The surface this nanobody covers on the manganese transport regulator of Coriobacteriia is mostly helical, with hydrophobic side chains set among arginines, lysines and glutamates. All structures and binding outcomes here are computed predictions, not measurements.

Target: MTRQDSSEDYLEAILAIRSKRGFCRNVDIAERLDLSRPSVTKAVARLSNLSLVEVVDHDVRLTTAGERLAEETLAKHRFFERMLLDTGVDAEVASKEACRMEHCISADSFEKLSSHLKRTRMSAQ

Starting nanobody: QWQLVESGGGLVQAGGSLRLSCTASGFVLEFYNMGWYRQTAGNEREWVAFISYRGDTIYADSVKGRFTISRDNAKNTVYLQMNSLKPEDTAVYYCATVIFGEGTGRVSGGYWGQGTPVTVSS

Computed backbone of the complex, before any changes:
């Protein structure tokens, strides 16, 4: 299973699409993630079996569990992206690398790491 | 465990002010969108105010100009400053993480505190 097929990437995409448009179709996900429609159909079915999404009349909706995982993934992305930008990494590279990094850390480790770095930033200021 | 704890509620006369606080533990609030909601007995929770992780704010029409949401990421806290309070502002106030959609805040994932009661007397 590739990073592009991870549950987190799909849930984040669905959240972003729904936040902008109010609905989400498989074709919207395929366009956003640059994936084939068959791959997206398969992934959405898997996410539904995991109770992370529901599909109602072709509209892909997040469940409560799906929303929480998407929100946590966005928080990880925002954290890593900011850290990279602060070191002088180019914005496009920072965004791309933050996307990879967000999948490499558990929610618990992320919260502990971000709390530690928050304290370090306060000490340096 | 993620925890949100509201405080600052109480009894206040109409025209008065209160400042509510919402402190997060178990996660770093800085990277999350946050909102305030309120609920009266027998009614659905009503959205009051929203603040994005970048600091952008949106208010319900019923509180615009009277309430101000703010965040202090160093203290892991979100505030609701409530001025010019009216009896109809009487409710239990909740903070929550928010997934943003369609122009108003939504509660994301059902992470709520226990709430802080506010009573505004005439």
């Amino acid at each position: 299973m590739t990073r592009q097929d991870s549950s987190e990437d799909y849930l984040e995409a669905i959240l972003a699409i729904r936040s902008k448009r109010g609905f989400c179709r498989n074709v919207d996900i395929a366009e956003r993630l640059d994936l084939s429609r068959p791959s997206v159909t398969k992934a959405v079915a898997r996410l539904s079996n995991l109770s992370l999404v529901e599909v109602v009349d072709h509209d892909v909706r997040l469940t409560t569990a799906g929303e929480r995982l998407a929100e946590e993934t966005l928080a990880k992305h925002r954290f890593f992206e900011r850290m990279l930008l602060d070191t002088g990494v180019d914005a496009e590279v920072a965004s791309k690398e933050a996307c990879r990094m967000e999948h490499c850390i558990s929610a618990d480790s992320f919260e502990k790491l971000s709390s530690h770095l928050k304290r370090t930033r306060m000490s340096a200021q | 465990q993620w925890q949100l704890v509201e405080s600052g509620g109480g009894l206040v006369q109409a025209g008065g002010s209160l400042r509510l606080s919402c402190t997060a533990s178990g996660f770093v609030l800085e990277f999350y969108n946050m909102g305030w909601y309120r609920q009266t007995a027998g009614n659905e929770r009503e959205w009051v105010a929203f603040i994005s992780y970048r600091g952008d704010t949106i208010y319900a029409d019923s509180v615009k100009g009277r309430f101000t949401i703010s965040r202090d990421n160093a203290k892991n806290t979100v505030y609701l400053q409530m001025n010019s309070l009216k009896p109809e502002d009487t409710a239990v106030y909740y903070c929550a993480t928010v997934i943003f959609g369609e122009g108003t805040g939504r509660v994301s994932g059902g992470y709520w505190g226990q709430g802080t009661p506010v009573t505004v007397s005439s």

Numbering is sequential along each chain and follows no antibody scheme. Each mutant is built from and compared with the reference, the best design so far, initially the starting nanobody. Substitutions are always in the binder.

Q: Does the F31Y mutant outperform the reference at binding?

A: No, it is predicted to underperform. In CDR1, F31 rests against target A75, R78, F79 and R82, and its backbone hydrogen-bonds to R78. Tyrosine adds a hydroxyl that this partly hydrophobic patch may accommodate poorly in the starting design, but the mutant has no reliable pose to confirm that.

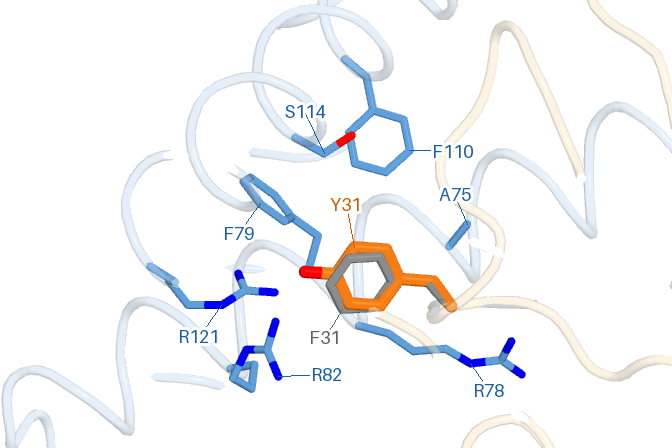
F31Y laid onto the reference pose, with the old side chain gray, the new one orange, and target residues including A75, R78 and F79 blue. Dashes in these pictures mark polar contacts in a single prediction; the text follows the consensus of the predictions, so the two can differ.

Q: Do G26A and Y111M make this nanobody a weaker binder?

A: Yes, weaker in the prediction. G26 in CDR1 grazes target E111, while Y111 in CDR3 lies against target R68. The mutant cannot be placed with confidence, and either lost glycine flexibility or the missing aromatic ring could be responsible.

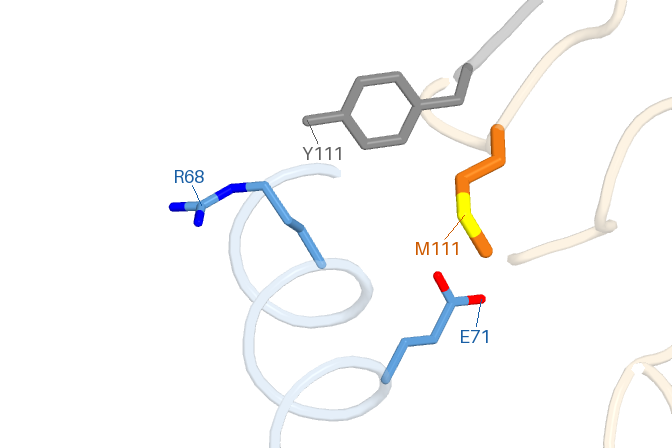
Y111M beside target R68 and E71.

Q: After E102R, how well does this nanobody bind?

A: Probably less well, by the prediction. E102 in CDR3 only brushes target S19, and no dependable pose emerges with arginine. Reversing the charge may be unfavorable near target R18.

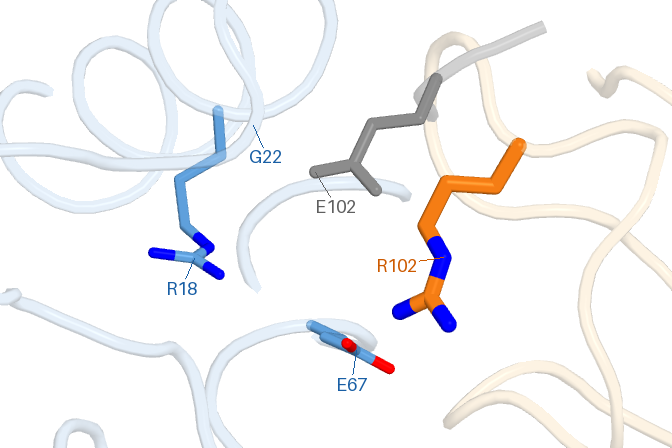
E102R laid onto the reference pose, near target R18, G22 and E67.

Q: Are Y32N and Y111K likely to make the binder stickier toward the target?

A: No, it is expected to be less sticky. Y32 in CDR1 contacts target E71 and A75, and binder Y111 contacts target R68. Asparagine offers less packing surface and lysine could repel R68, but the new pose is uncertain and the two effects cannot be separated.

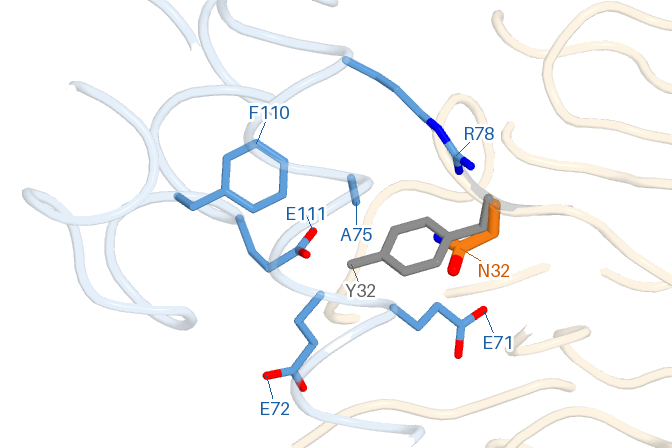
Y32N laid onto the reference pose, near target E71, A75 and E111.

Q: Is the I99F mutant a poorer binder than the reference?

A: Yes, it is predicted to be poorer. I99 in CDR3 nestles among target L15, E67 and E71. Phenylalanine is also hydrophobic, so its larger, flatter shape may be the problem, though its contacts cannot be reliably assigned.

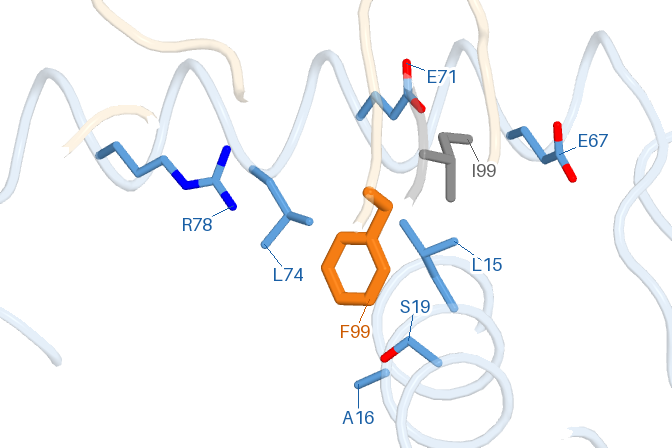
I99F among target L15, E67 and E71.

Q: Does the F31H mutant outperform the reference at binding?

A: No, its computed binding is weaker. Histidine puts a smaller, more polar ring where phenylalanine meets target A75 and F79, and no convincing pose results. Together with F31Y, this suggests that added polarity here does not help the starting design.

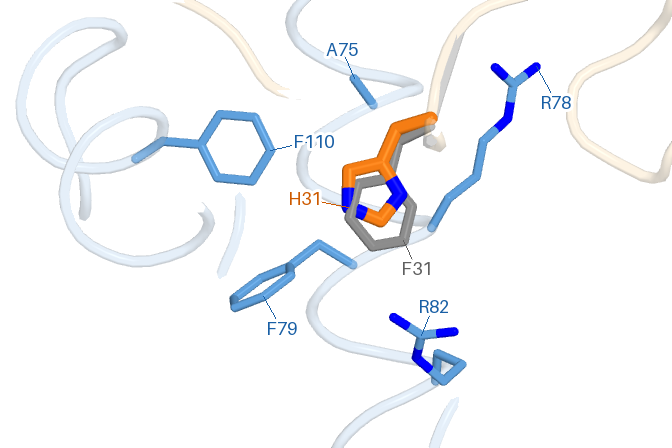
F31H laid onto the reference pose, near target A75, R78 and F79.

Q: Does E102L make this nanobody a weaker binder?

A: Yes, it is modelled as weaker. The glutamate's faint contact with target S19 explains little, and the mutant's placement is uncertain. Since neutral leucine and positive arginine both fall short, the negative charge may suit nearby target R18, K20 and R21.

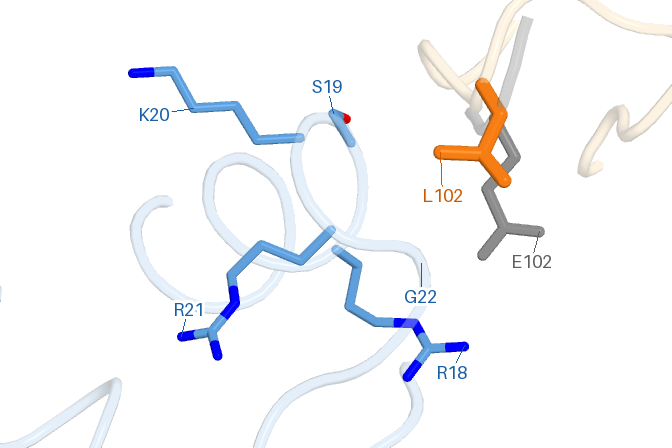
E102L beside target R18, S19, K20 and R21.

Q: After E102Y and G109E, how well does this nanobody bind?

A: It is predicted to bind less well. In the reference, these CDR3 positions just reach target S19 and E67, respectively. The pair removes the charge at 102 and adds an acid near the acidic E67. Either could hurt, and there is no trustworthy pose to consult.

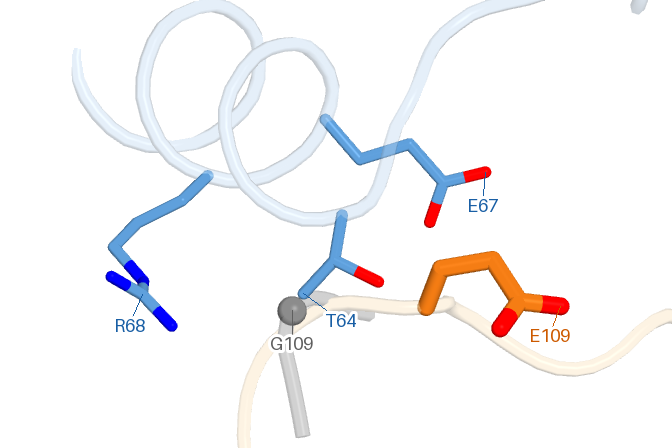
G109E beside target T64, E67 and R68.

Q: Is G101Y likely to make the binder stickier toward the target?

A: Yes, it is predicted to be stickier, and this mutant becomes the reference. G101 in CDR3 hardly meets target S19, whereas tyrosine lies against L15, R18 and S19 and hydrogen-bonds to E67. Binder G103 also gains a backbone-to-backbone hydrogen bond with S19. The ring appears to cover unused surface and help settle the loop.

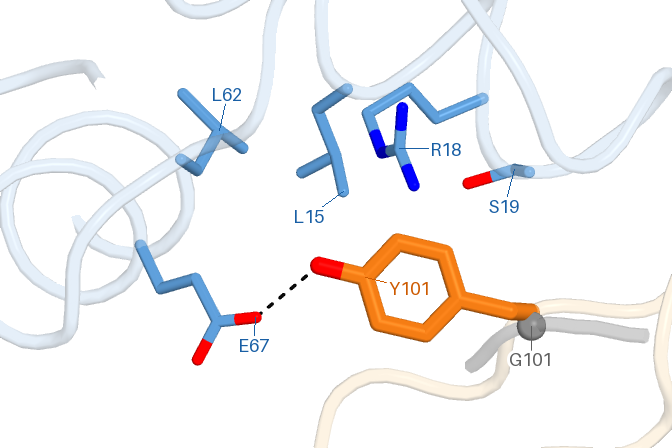
G101Y among target L15, R18, S19 and E67.

Q: Is the F100T mutant a poorer binder than the reference?

A: No, it is predicted to be about equivalent, and F100 stays. In CDR3, threonine packs against target L15 and S19, where phenylalanine only skims S19. However, binder Y101 loses its packing with L15 and R18, and binder N76 loses a hydrogen bond to target K118. The gains and losses may cancel.

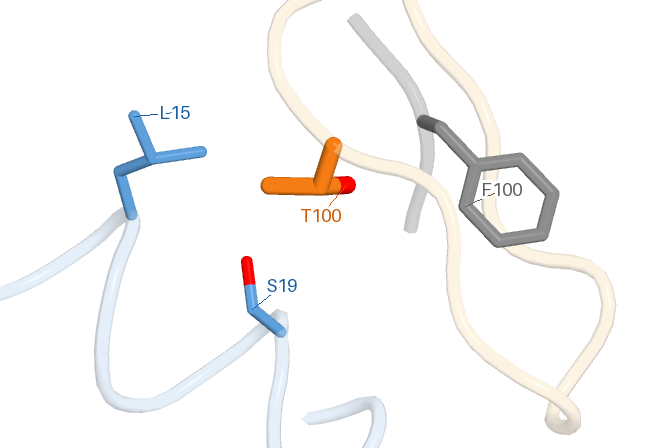
F100T beside target L15 and S19.

Q: Does the F27Y mutant outperform the reference at binding?

A: No, they perform alike in the prediction, so F27 is kept. Either ring at this CDR1 position rests on target E111. Binder W2 loses contact with target E72, and binder N76 its hydrogen bond to target K118, apparently at little cost.

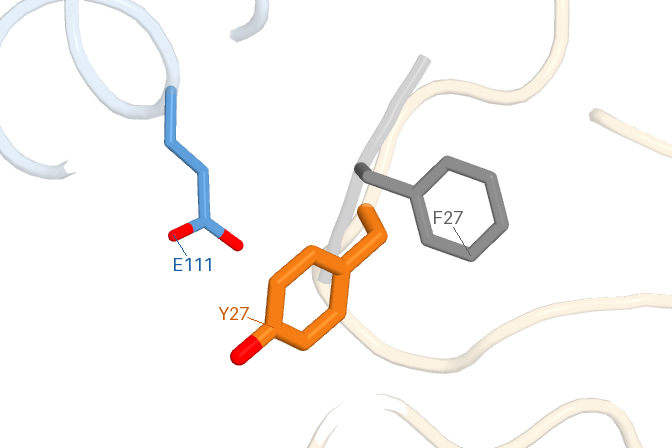
F27Y beside target E111.

Q: With Y101 in place, does E102R make this nanobody a weaker binder?

A: Yes, it is predicted to be far weaker. E102 now shares a backbone-to-backbone hydrogen bond with target S19, while the mutant has no reliable pose. Arginine could make the same backbone bond, which points to its side chain, perhaps its charge beside the target's basic residues.

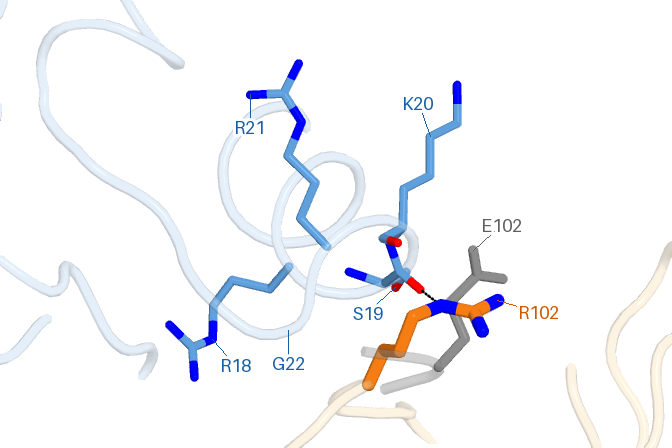
E102R beside target R18, S19, K20 and R21.

Q: After G110S, how well does this nanobody bind?

A: Probably better, by the prediction, and S110 joins Y101 in the reference. This CDR3 position keeps its backbone hydrogen bond to target R68, and serine adds one to target E71. A small hydroxyl donor suits a carboxylate, which plausibly explains the gain.

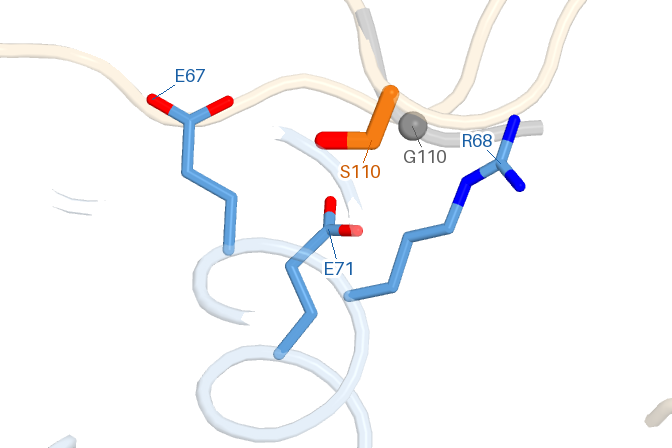
G110S beside target E67, R68 and E71.

Q: Is Y32D likely to make the binder stickier toward the target?

A: No, it is expected to be far less sticky. Y32 packs against target E71 and A75 and, in this reference, hydrogen-bonds to target E111. Aspartate removes the ring and probably repels both glutamates, although the mutant cannot be confidently positioned.

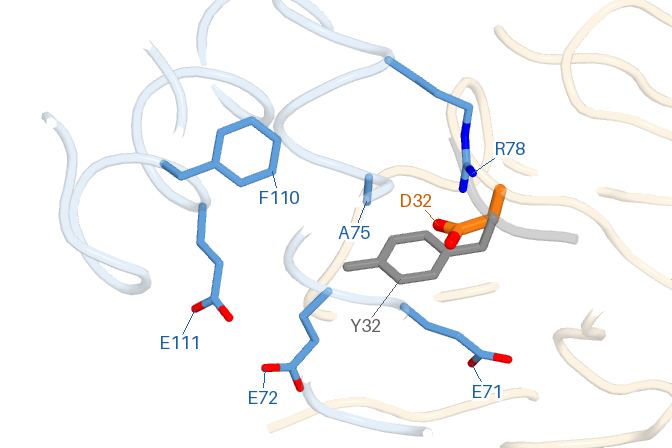
Y32D among target E71, A75 and E111.

Q: Is the mutant with F31Y and S110H a poorer binder than the reference?

A: No, it is predicted to be better, and both substitutions are carried forward. H110 keeps the backbone bond to target R68, trades the hydrogen bond with E71 for one with E67, and packs against both glutamates. Binder Y101 also gains packing with E67. Y31 keeps the phenylalanine's contacts except target R82. Since F31Y alone fares worse in the starting design, histidine may supply the gain, but neither substitution is tested alone in this background.

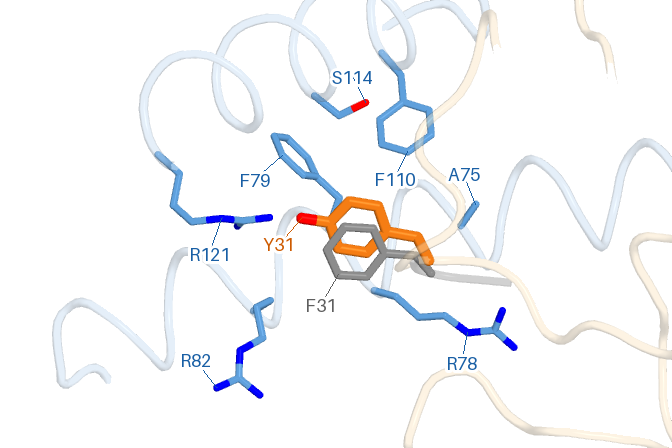
F31Y among target A75, R78, F79 and R82.

Q: Does the mutant with Y53L and Y111F outperform the reference at binding?

A: No, it is predicted to underperform by a wide margin. L53 in CDR2 still meets target R78, and binder F111 packs against target R68, which Y111 now only grazes. The losses appear in CDR1, where F27 gives up its packing and V28 its backbone hydrogen bond, both with target E111. The binder may shift, but neither substitution can be singled out.

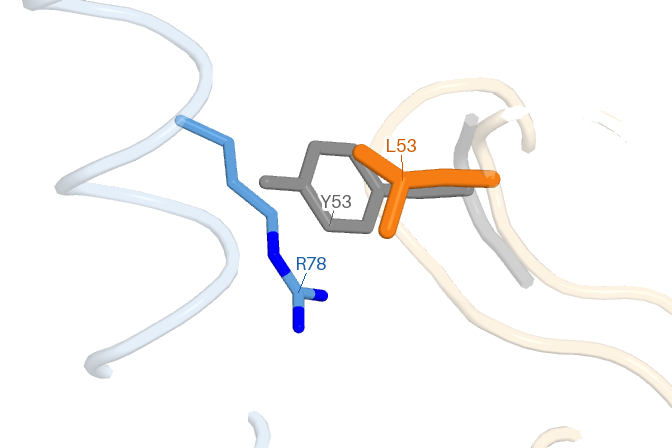
Y53L beside target R78.

Q: Do Y32D and G103A make this nanobody a weaker binder?

A: Yes, far weaker in the prediction. Y32D again replaces the ring near target E71 and E111 with an acid, while alanine might distort the loop where G103 bonds to the backbone of target S19. No dependable pose emerges. Y32D alone is already very costly, so the effect of G103A is unknown.

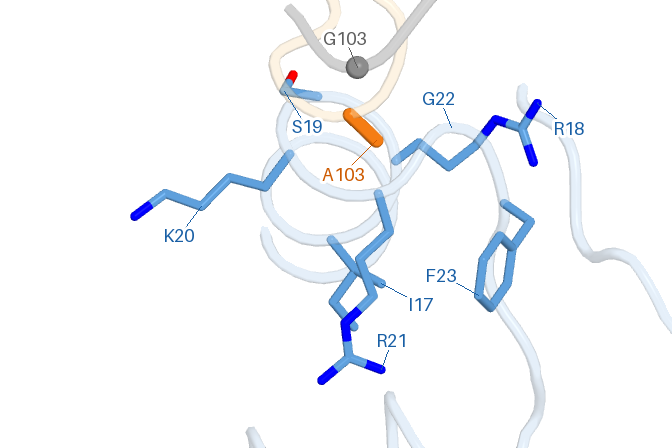
G103A laid onto the reference pose, near target R18, S19 and K20.

The best design overall carries F31Y, G101Y and G110H. It is predicted to bind far better than the start, with moderate confidence in its modelled interface.

Final nanobody: QWQLVESGGGLVQAGGSLRLSCTASGFVLEYYNMGWYRQTAGNEREWVAFISYRGDTIYADSVKGRFTISRDNAKNTVYLQMNSLKPEDTAVYYCATVIFYEGTGRVSGHYWGQGTPVTVSS

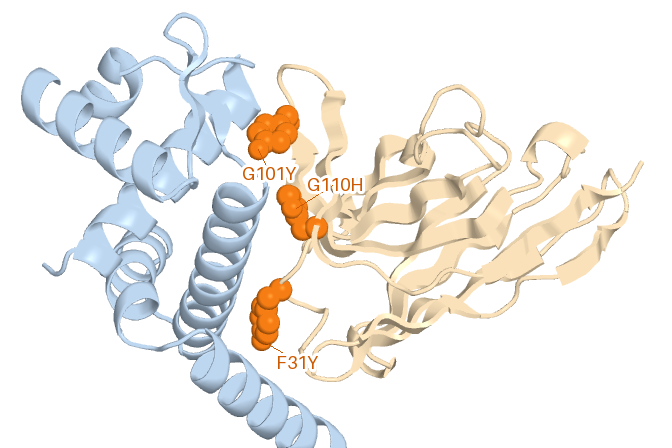
The final complex, with the target pale blue, the binder pale orange, and side chains that differ from the start as orange spheres.

The predictions favor a binder that holds this target mainly through CDR1 and CDR3. In CDR1, they favor phenylalanine or tyrosine at 27 against target E111, V28 bonding through its backbone to the same glutamate, and Y32 reaching target E71, A75 and E111. Position 31 suits a large aromatic ring against target A75, R78 and F79, with tyrosine favored only in the design that also carries Y101 and H110.

In CDR3, they favor branched I99 and aromatic Y101 against target L15, and acidic E102 beside the target's basic stretch, where it and G103 pair with the backbone of target S19. Hydrogen-bond donors and a positive charge suit the target's glutamates: binder Y101, R106, S108 and H110 engage E67, while T97 and the backbone of V98 engage E71.

The predictions disfavor aspartate at binder position 32, histidine at 31, phenylalanine at 99 and loss of the acid at 102. Keeping Y53 and Y111 is also prudent, though that evidence comes only from paired substitutions.